Mutating a minibinder against a Perkinsus olseni protein

The target is a ubiquitin-like protease family profile domain-containing protein from Perkinsus olseni, or possibly one domain of it.

Target sequence: MAHKLWVQVGDRGATNYDRRSLTTEGGAVNVGIIDLWMFLLYRRFSESMEEPQETAMATWVFRNGTSRQFATATSTLSTVLQPLNNGAGHFVGAIRHQGQLFYVDSLNLPINETVRRSLNELFGPNRMYIRLGVQRQGADGNLCGLHVLAHMTELMLSESTPSQVAATNFDEGMMREHVFRCLRDHEARRFPKLDIDSRLVLPEHFPNSVEVV

Starting binder sequence: MELNLEELKAQMKEIAKSTDEEELAEMIEEMENILPYFTPENKEVIKELIEFVKKKLKERRKR

A model of the two together, with the target as the first chain:
């Protein structure tokens, strides 16, 4: 039955509806998958740190007005990770890292009013964002949510800078299976990267740009 | 893709209408901190934007 639990980690979980969004080829992962991944990433990060830190991770995809308490609670933190939905089924990422604001969008779409309001609620208005020059997602894959998770996970679990994370060539063909195995195993792990020696064509990346939001 | 200086100046001019002196100074600092992330060509656009905002701040302080 679609609403039965597939995976449960403490009081958080994913249903068979959520699993289908992940395992259906060409389908978009839903908020249930993204939320559980972010919870696992938060848990792994918070459990491994000697000092729980200048870092917060949203364990819910941001919804207008529903994350104000998170924004207030994290206002002084140097690192904040927040997945967002643009209101039209497209997932993007907002990142504060060491005090600097970044924005991740694997389709490089203009920031719409829904995203603008979300960013303003989260970090305040009139802020300078670096739109990271990330890998362009492949056509027809509906991989935006997975790209958000890939970049946020790489940023937190590697010693890479945001620029090095953006320059990463993720293996899009392996993303769904990777997340499936990680959620089953209850552990957020870094996403698989393309093997340069086996690739004839590397993915395109957007250039870095600036957003004032 | 190249940053559009005139578009950025227009945005900053509008923002300046609703921001105080401290907020403008913070934005200048933010712009300086982002420079390492850009190509030399776009870095020059941002530097010019920084000088534009510094001029606006200086004009505000004289009033």
């Amino acid at each position: 039955m679609a609403h039965k639990l597939w995976v449960q980690v403490g009081d958080r979980g994913a249903t068979n509806y959520d699993r289908r969004s992940l395992t259906t080829e060409g389908g978009a992962v839903n908020v249930g998958i993204i939320d559980l991944w972010m919870f696992l990433l938060y848990r792994r990060f918070s459990e491994s740190m000697e000092e729980p830190q200048e870092t917060a991770m949203a364990t819910w995809v941001f919804r207008n007005g529903t994350s104000r308490q998170f924004a207030t609670a994290t206002s002084t933190l140097s690192t904040v990770l927040q997945p967002l939905n643009n209101g039209a089924g497209h997932f993007v990422g907002a990142i504060r890292h060491q005090g600097q604001l970044f924005y991740v969008d694997s389709l490089n779409l203009p920031i719409n009013e829904t995203v603008r309001r979300s960013l303003n609620e989260l970090f305040g208005p009139n802020r300078m964002y670096i739109r990271l020059g990330v890998q362009r997602q492949g056509a027809d894959g509906n991989l935006c949510g997975l790209h958000v998770l890939a970049h946020m996970t790489e940023l937190m679990l590697s010693e890479s800078t945001p620029s090095q994370v953006a320059a990463t060539n993720f293996d899009e063909g392996m993303m769904r299976e990777h997340v499936f195995r990680c959620l089953r195993d209850h552990e957020a792990r870094r996403f698989p990267k393309l093997d340069i020696d086996s690739r004839l064509v590397l993915p395109e990346h957007f250039p870095n740009s600036v957003e004032v939001v | 893709m190249e940053l559009n200086l005139e578009e950025l100046k227009a945005q900053m001019k509008e923002i300046a209408k609703s921001t105080d002196e401290e907020e403008l100074a913070e934005m200048i600092e933010e712009m300086e901190n982002i420079l390492p992330y850009f190509t030399p060509e776009n870095k020059e656009v941002i530097k010019e934007l920084i000088e534009f905002v510094k001029k606006k701040l200086k004009e505000r302080r004289k009033r």

All structures here are computer models, and every effect on binding is predicted from them rather than measured.

1. Met1→Ile/Thr19→Ser changes two binder loop residues, which rest against target Pro207 and Asn126 respectively. The mutant scores below its parent, the starting design, which is kept. No reliable binding pose emerges, so contacts cannot explain the loss.

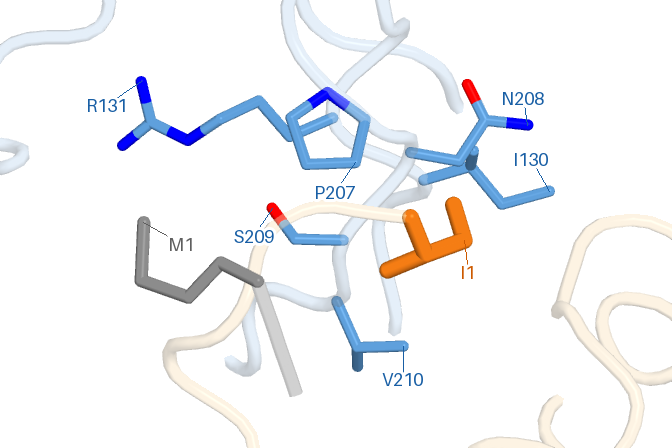
Met1→Ile overlaid on the parent's pose near target Pro207 and Asn208, with the old side chain gray, the new one orange and target residues blue. The close-ups each come from a single predicted structure, whose polar contacts are dashed; some don't hold up in repeat predictions, and the text doesn't count them.

2. Met1→Gln/Glu26→Gln replaces the methionine on target Pro207 and a helix 2 glutamate with no lasting target contact. The pair is predicted to strengthen binding, and the mutant becomes the parent. Gln1 only grazes target Pro207, and Gln26 brushes target Arg127. Such light contacts leave the gain unexplained.

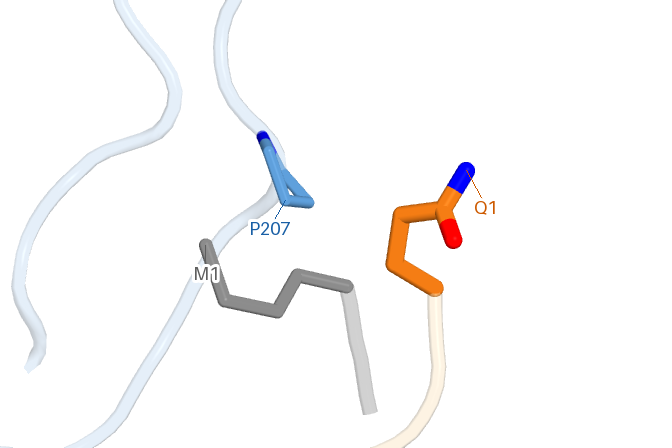
Met1→Gln beside target Pro207.

3. Gln1→Val/Tyr37→Ile alters the glutamine grazing target Pro207 and a tyrosine that lies against target Phe102 and Ile130, with a backbone hydrogen bond to target Asn208. The modelled interaction gets much weaker. The binder's placement becomes uncertain, perhaps because isoleucine lacks the ring's reach.

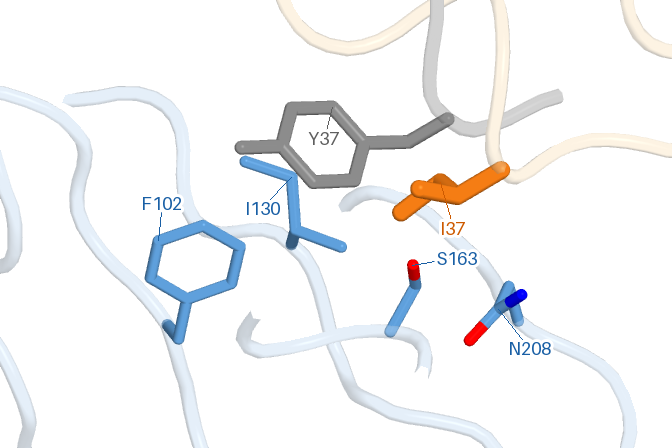
Tyr37→Ile among target Phe102, Ile130, Ser163 and Asn208.

4. Tyr37→Ile/Phe38→Trp changes that tyrosine and the adjoining loop phenylalanine, which covers target Asn208, Ser209 and Val210. This mutant is far inferior by the score and has no dependable pose. Suspicion falls on the repeated Tyr37→Ile, though tryptophan's bulk may contribute.

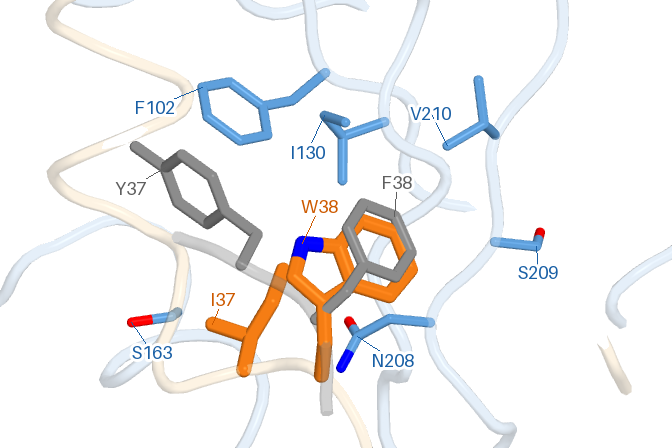
Tyr37→Ile/Phe38→Trp near target Phe102, Ile130, Asn208 and Val210.

5. Ile15→His/Tyr37→Phe replaces a helix 1 residue touching target Asn126 and Val212, and removes the hydroxyl from the ring on target Phe102 and Ile130. The combination is expected to hurt greatly. No clear pose forms. The hydroxyl may matter, or polar histidine may suit the target valine poorly.

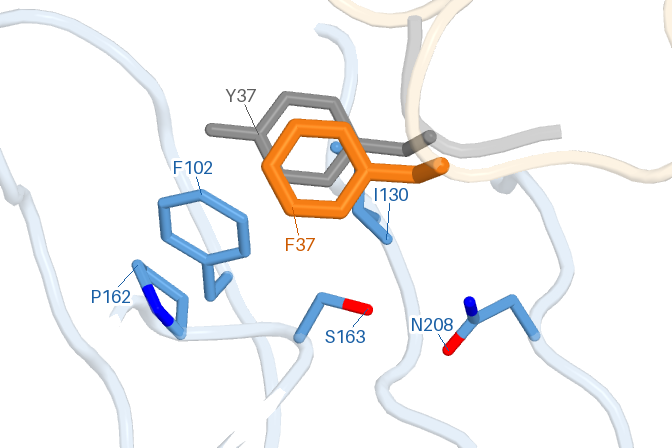
Tyr37→Phe near target Phe102, Ile130 and Ser163.

6. In Leu3→Tyr/Met12→Tyr/Glu30→Asp/Phe38→Gln, the three outgoing hydrophobic residues together cover target Asn208, Ser209, Val210 and Val212. Binder Glu30 forms a salt bridge with target Arg127 and a hydrogen bond to the backbone of target Met128. The mutant scores far below the parent and cannot be placed reliably. Remodelling so much nonpolar contact at once may be responsible.

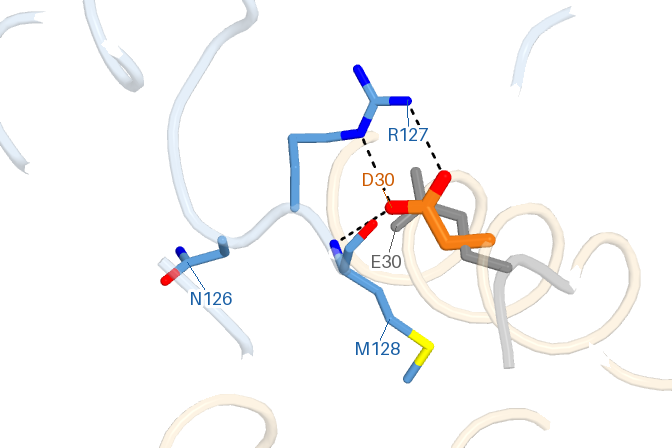
Glu30→Asp beside target Asn126, Arg127 and Met128.

7. Gln11→Lys/Met27→Leu changes two helical residues that skim target Val212, with Met27 also brushing target Asn126. The modelled interaction gets stronger, and both mutations are carried forward. Lys11 now rests on target Val212, while Leu27 lightly meets target Asn126 and Met128. Lysine's long hydrocarbon stem may supply useful packing.

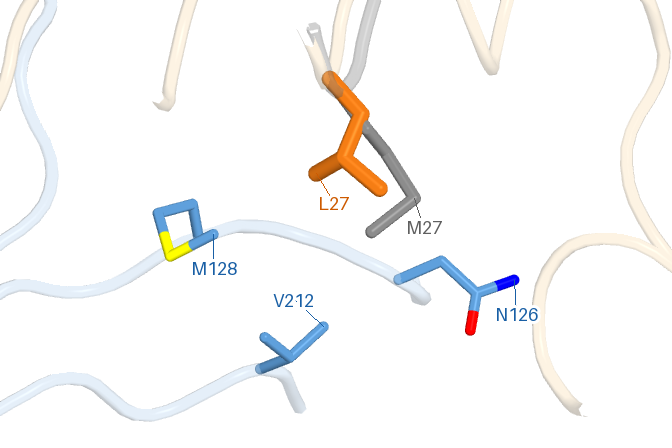
Met27→Leu near target Asn126, Met128 and Val212.

8. Leu3→Val/Ile15→Val/Ser18→Lys/Leu27→Phe shortens the residues lying on target Ser209, Val210, Asn126 and Val212, and enlarges two that graze target Asn126. Binding is predicted to weaken sharply, with no trustworthy pose. Lost packing and crowding around the target asparagine are both plausible causes.

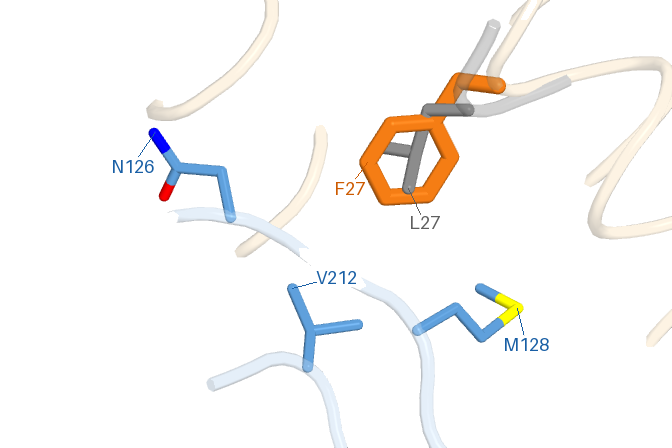
Leu27→Phe near target Asn126, Met128 and Val212.

9. Gln1→Lys/Leu3→Tyr alters the binder's opening loop, where Gln1 now sits against target Pro207 and Leu3 against target Ser209 and Val210. By the score, the mutant is far inferior. Its pose is unresolved, as in mutant 6, hinting that their shared tyrosine fits this target strand poorly.

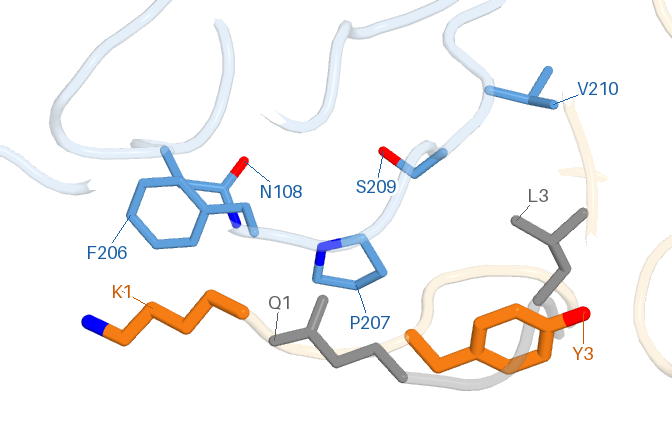
Gln1→Lys/Leu3→Tyr overlaid on the parent's pose near target Pro207, Ser209 and Val210.

10. Thr19→Ile/Ile34→Arg replaces the threonine on target Asn126 and a helix 2 isoleucine on target Met128 and Ile130. These mutations are expected to hurt severely. No convincing pose remains, possibly because arginine brings a charge onto a nonpolar patch, although losing threonine could also matter.

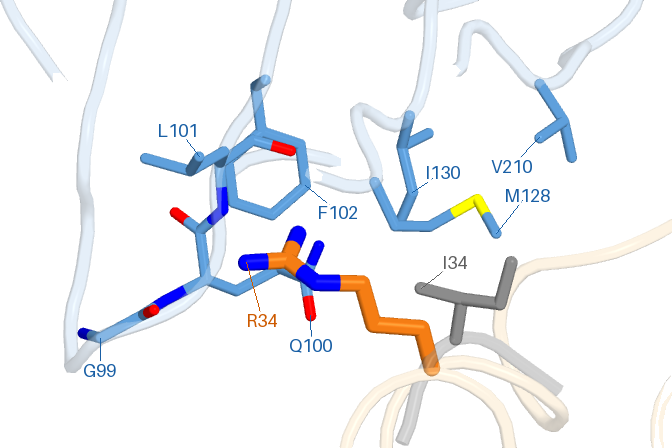
Ile34→Arg overlaid on the parent's pose near target Phe102, Met128 and Ile130.

11. Glu30→Lys/Tyr37→Ser reverses the charge paired with target Arg127 and removes the ring on target Phe102 and Ile130. The mutant scores far below the parent, without a settled pose. Repulsion from the arginine and lost aromatic packing are likely contributors.

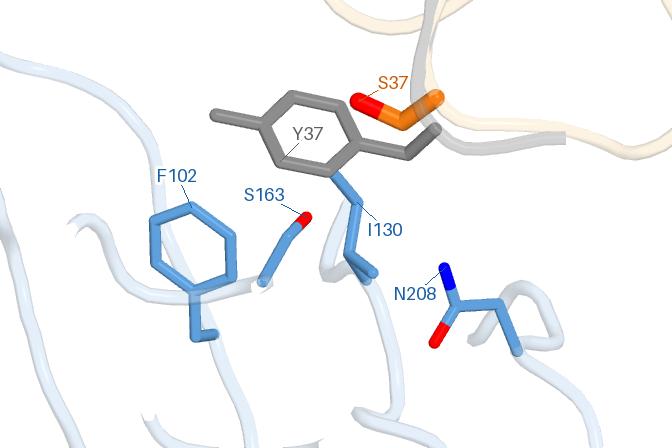
Tyr37→Ser overlaid on the parent's pose near target Phe102, Ile130 and Asn208.

12. Met12→Leu/Glu30→Asp/Ile34→Ala/Glu51→Val changes, in order, a contact with target Val212, the salt bridge to target Arg127, packing against target Met128 and Ile130, and a helix 3 residue without steady target contact. The set is predicted to strengthen binding and gives the new parent. Leu12 still meets target Val212, Asp30 keeps the salt bridge and backbone hydrogen bond, Ala34 retains only target Ile130, and Val51 gains no partner. Elsewhere, binder Thr19 now hydrogen-bonds to target Asn126, binder Gln26 leans on target Arg127, and binder Leu8 takes over target Val210 as binder Leu3 loosens. Shorter side chains may let helix 2 settle better. Asp30 is evidently tolerated here, despite mutant 6.

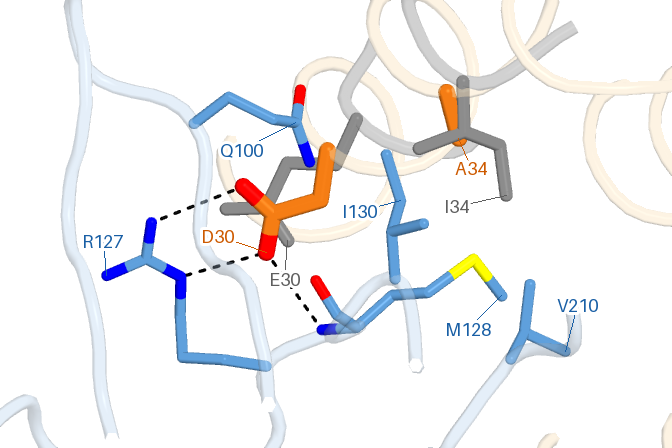
Glu30→Asp/Ile34→Ala facing target Arg127, Met128 and Ile130.

13. Glu23→Trp/Ala34→Leu enlarges a glutamate grazing target Pro125 and Asn126, and the alanine on target Ile130. The modelled interaction gets far weaker, and the pose becomes uncertain. Crowding at either site is possible, but position 34 once held isoleucine, so size there is an incomplete explanation.

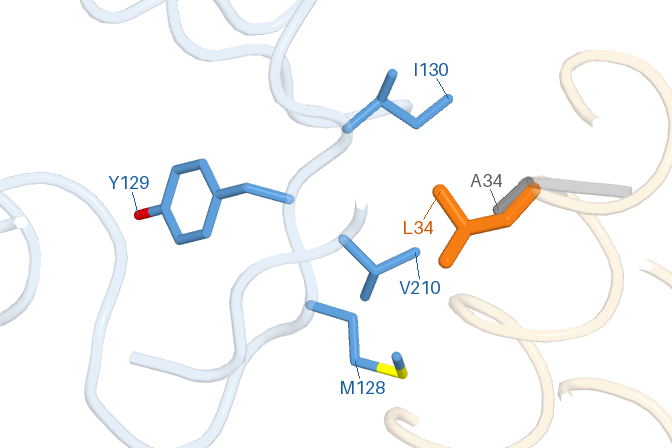
Ala34→Leu near target Met128, Ile130 and Val210.

14. Asp30→Asn/Ala34→Val neutralizes the partner of target Arg127 and enlarges the residue on target Ile130. The result is far inferior by the score. Asn30 keeps the hydrogen bond to the target Met128 backbone but loses the salt bridge, while Val34 touches target Met128 and Ile130. The missing charge is the likelier cause, even though binder Gln26 gains a hydrogen bond to the arginine.

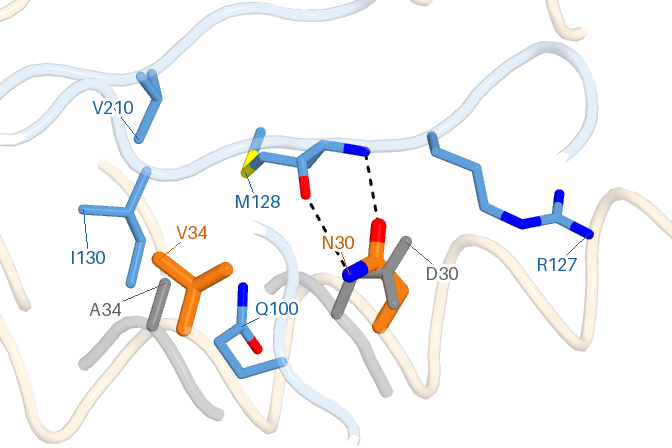
Asp30→Asn/Ala34→Val facing target Arg127, Met128 and Ile130.

15. Met31→Ile/Phe38→Ser replaces the methionine on target Met128 and the ring over target Asn208, Ser209 and Val210. The mutant scores about level with the parent, which stays. Ile31 preserves its contact, whereas Ser38 makes no lasting one. Among other shifts, binder Leu3 reaches target Val210 and binder Tyr37 reaches target Leu132, perhaps compensating for the ring.

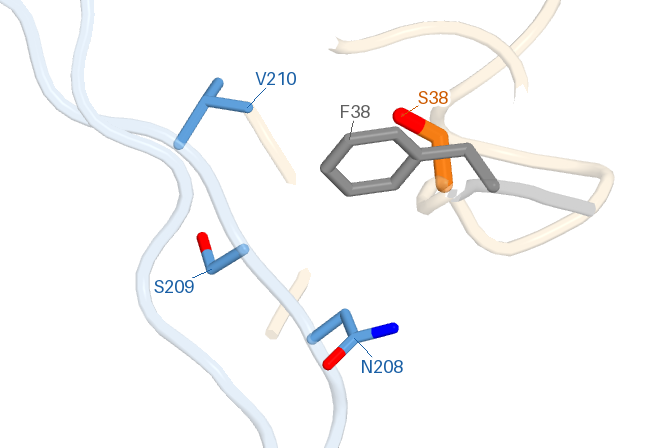
Phe38→Ser beside target Asn208, Ser209 and Val210.

16. Leu27→Phe/Asn33→Gln enlarges a leucine now resting on target Arg127 and an asparagine skimming target Gln100. The pair is expected to hurt. Phe27 meets target Asn126, Met128 and Val212, and Gln33 makes a backbone hydrogen bond with target Gln100. However, the pose shifts and binder Leu8, Leu12 and Thr19 lose interactions, suggesting that the larger residues push the binder out of position.

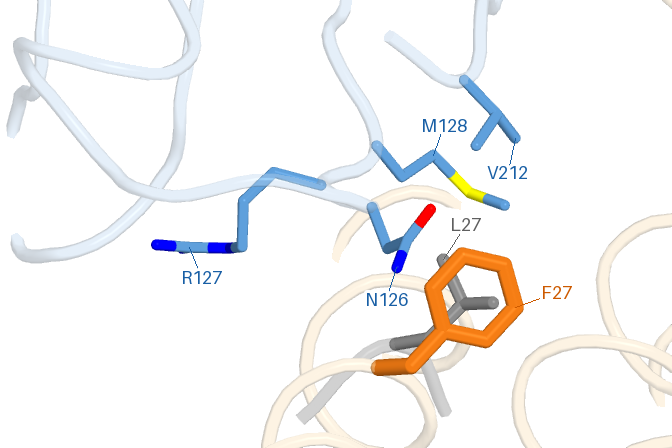
Leu27→Phe among target Asn126, Arg127, Met128 and Val212.

17. Leu3→Trp/Asp30→Phe puts aromatic rings in place of a leucine brushing target Ser209 and Val210 and the aspartate engaging target Arg127 and Met128. Binding is predicted to weaken greatly. No reliable pose appears, plausibly because phenylalanine's side chain can form neither the salt bridge nor the hydrogen bond, though tryptophan may share the blame.

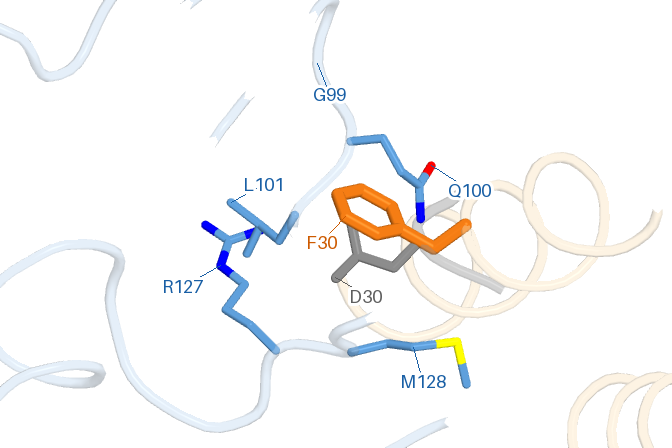
Asp30→Phe near target Gln100, Arg127 and Met128.

18. Asn33→Gly/Phe38→Leu trims the asparagine grazing target Gln100 and the phenylalanine on target Asn208, Ser209 and Val210. This mutant scores above the parent and replaces it. Gly33 skims target Gln100 and Ile130, and Leu38 holds target Ser209 and Val210. Binder Leu3 regains target Val210, while binder Leu8 and Leu12 lose their contacts. Leucine may offer enough nonpolar surface with an easier fit, but either mutation could account for the gain.

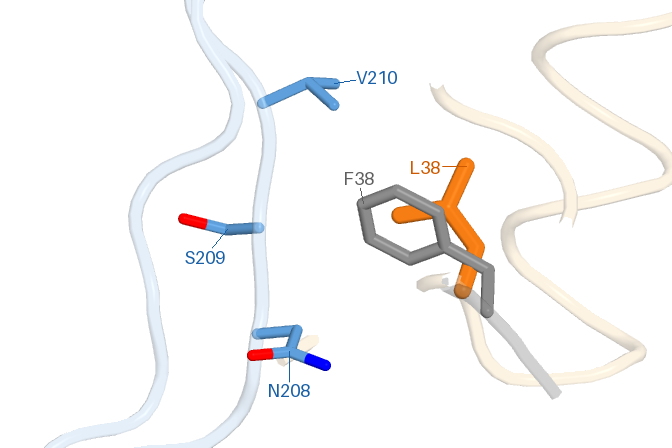
Phe38→Leu beside target Asn208, Ser209 and Val210.

Mutant 18 is the best design overall, scoring far above the start with a confidently predicted interface. It carries Met1→Gln/Gln11→Lys/Met12→Leu/Glu26→Gln/Met27→Leu/Glu30→Asp/Asn33→Gly/Ile34→Ala/Phe38→Leu/Glu51→Val.

Final binder sequence: QELNLEELKAKLKEIAKSTDEEELAQLIEDMEGALPYLTPENKEVIKELIVFVKKKLKERRKR

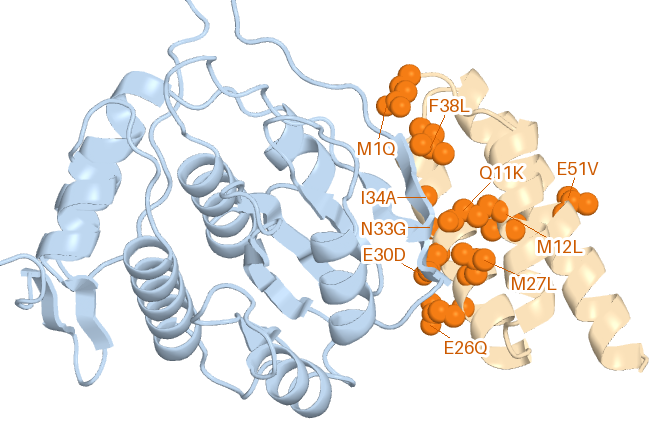
The whole final complex, with the target pale blue, the binder pale orange and side chains that differ from the start as orange spheres.

No mutation was tested alone, so the preferences of individual positions are inferences. The predictions favor a binder whose helix 2 lies against the target's strands with two anchors. One is an acidic residue at position 30, pairing with target Arg127 and hydrogen-bonding to the target Met128 backbone. The other is Tyr37, which finally touches target Phe102, Ile130, Leu132 and Ser163 and keeps its backbone hydrogen bond with target Asn208. Every mutant lacking either anchor scores far lower.

Around these anchors, the predictions favor nonpolar binder residues: leucine at 27, methionine or perhaps isoleucine at 31 on target Met128, alanine at 34 on target Ile130, and leucines at 3 and 38 on target Val210. Position 38 does not appear to need a ring. They also favor keeping binder Ile15 and Thr19 against target Asn126. They disfavor aromatic residues at binder positions 3 and 27, a charge at 34 or enlarging its alanine, a neutral or positive residue at 30, and each tested replacement for Tyr37.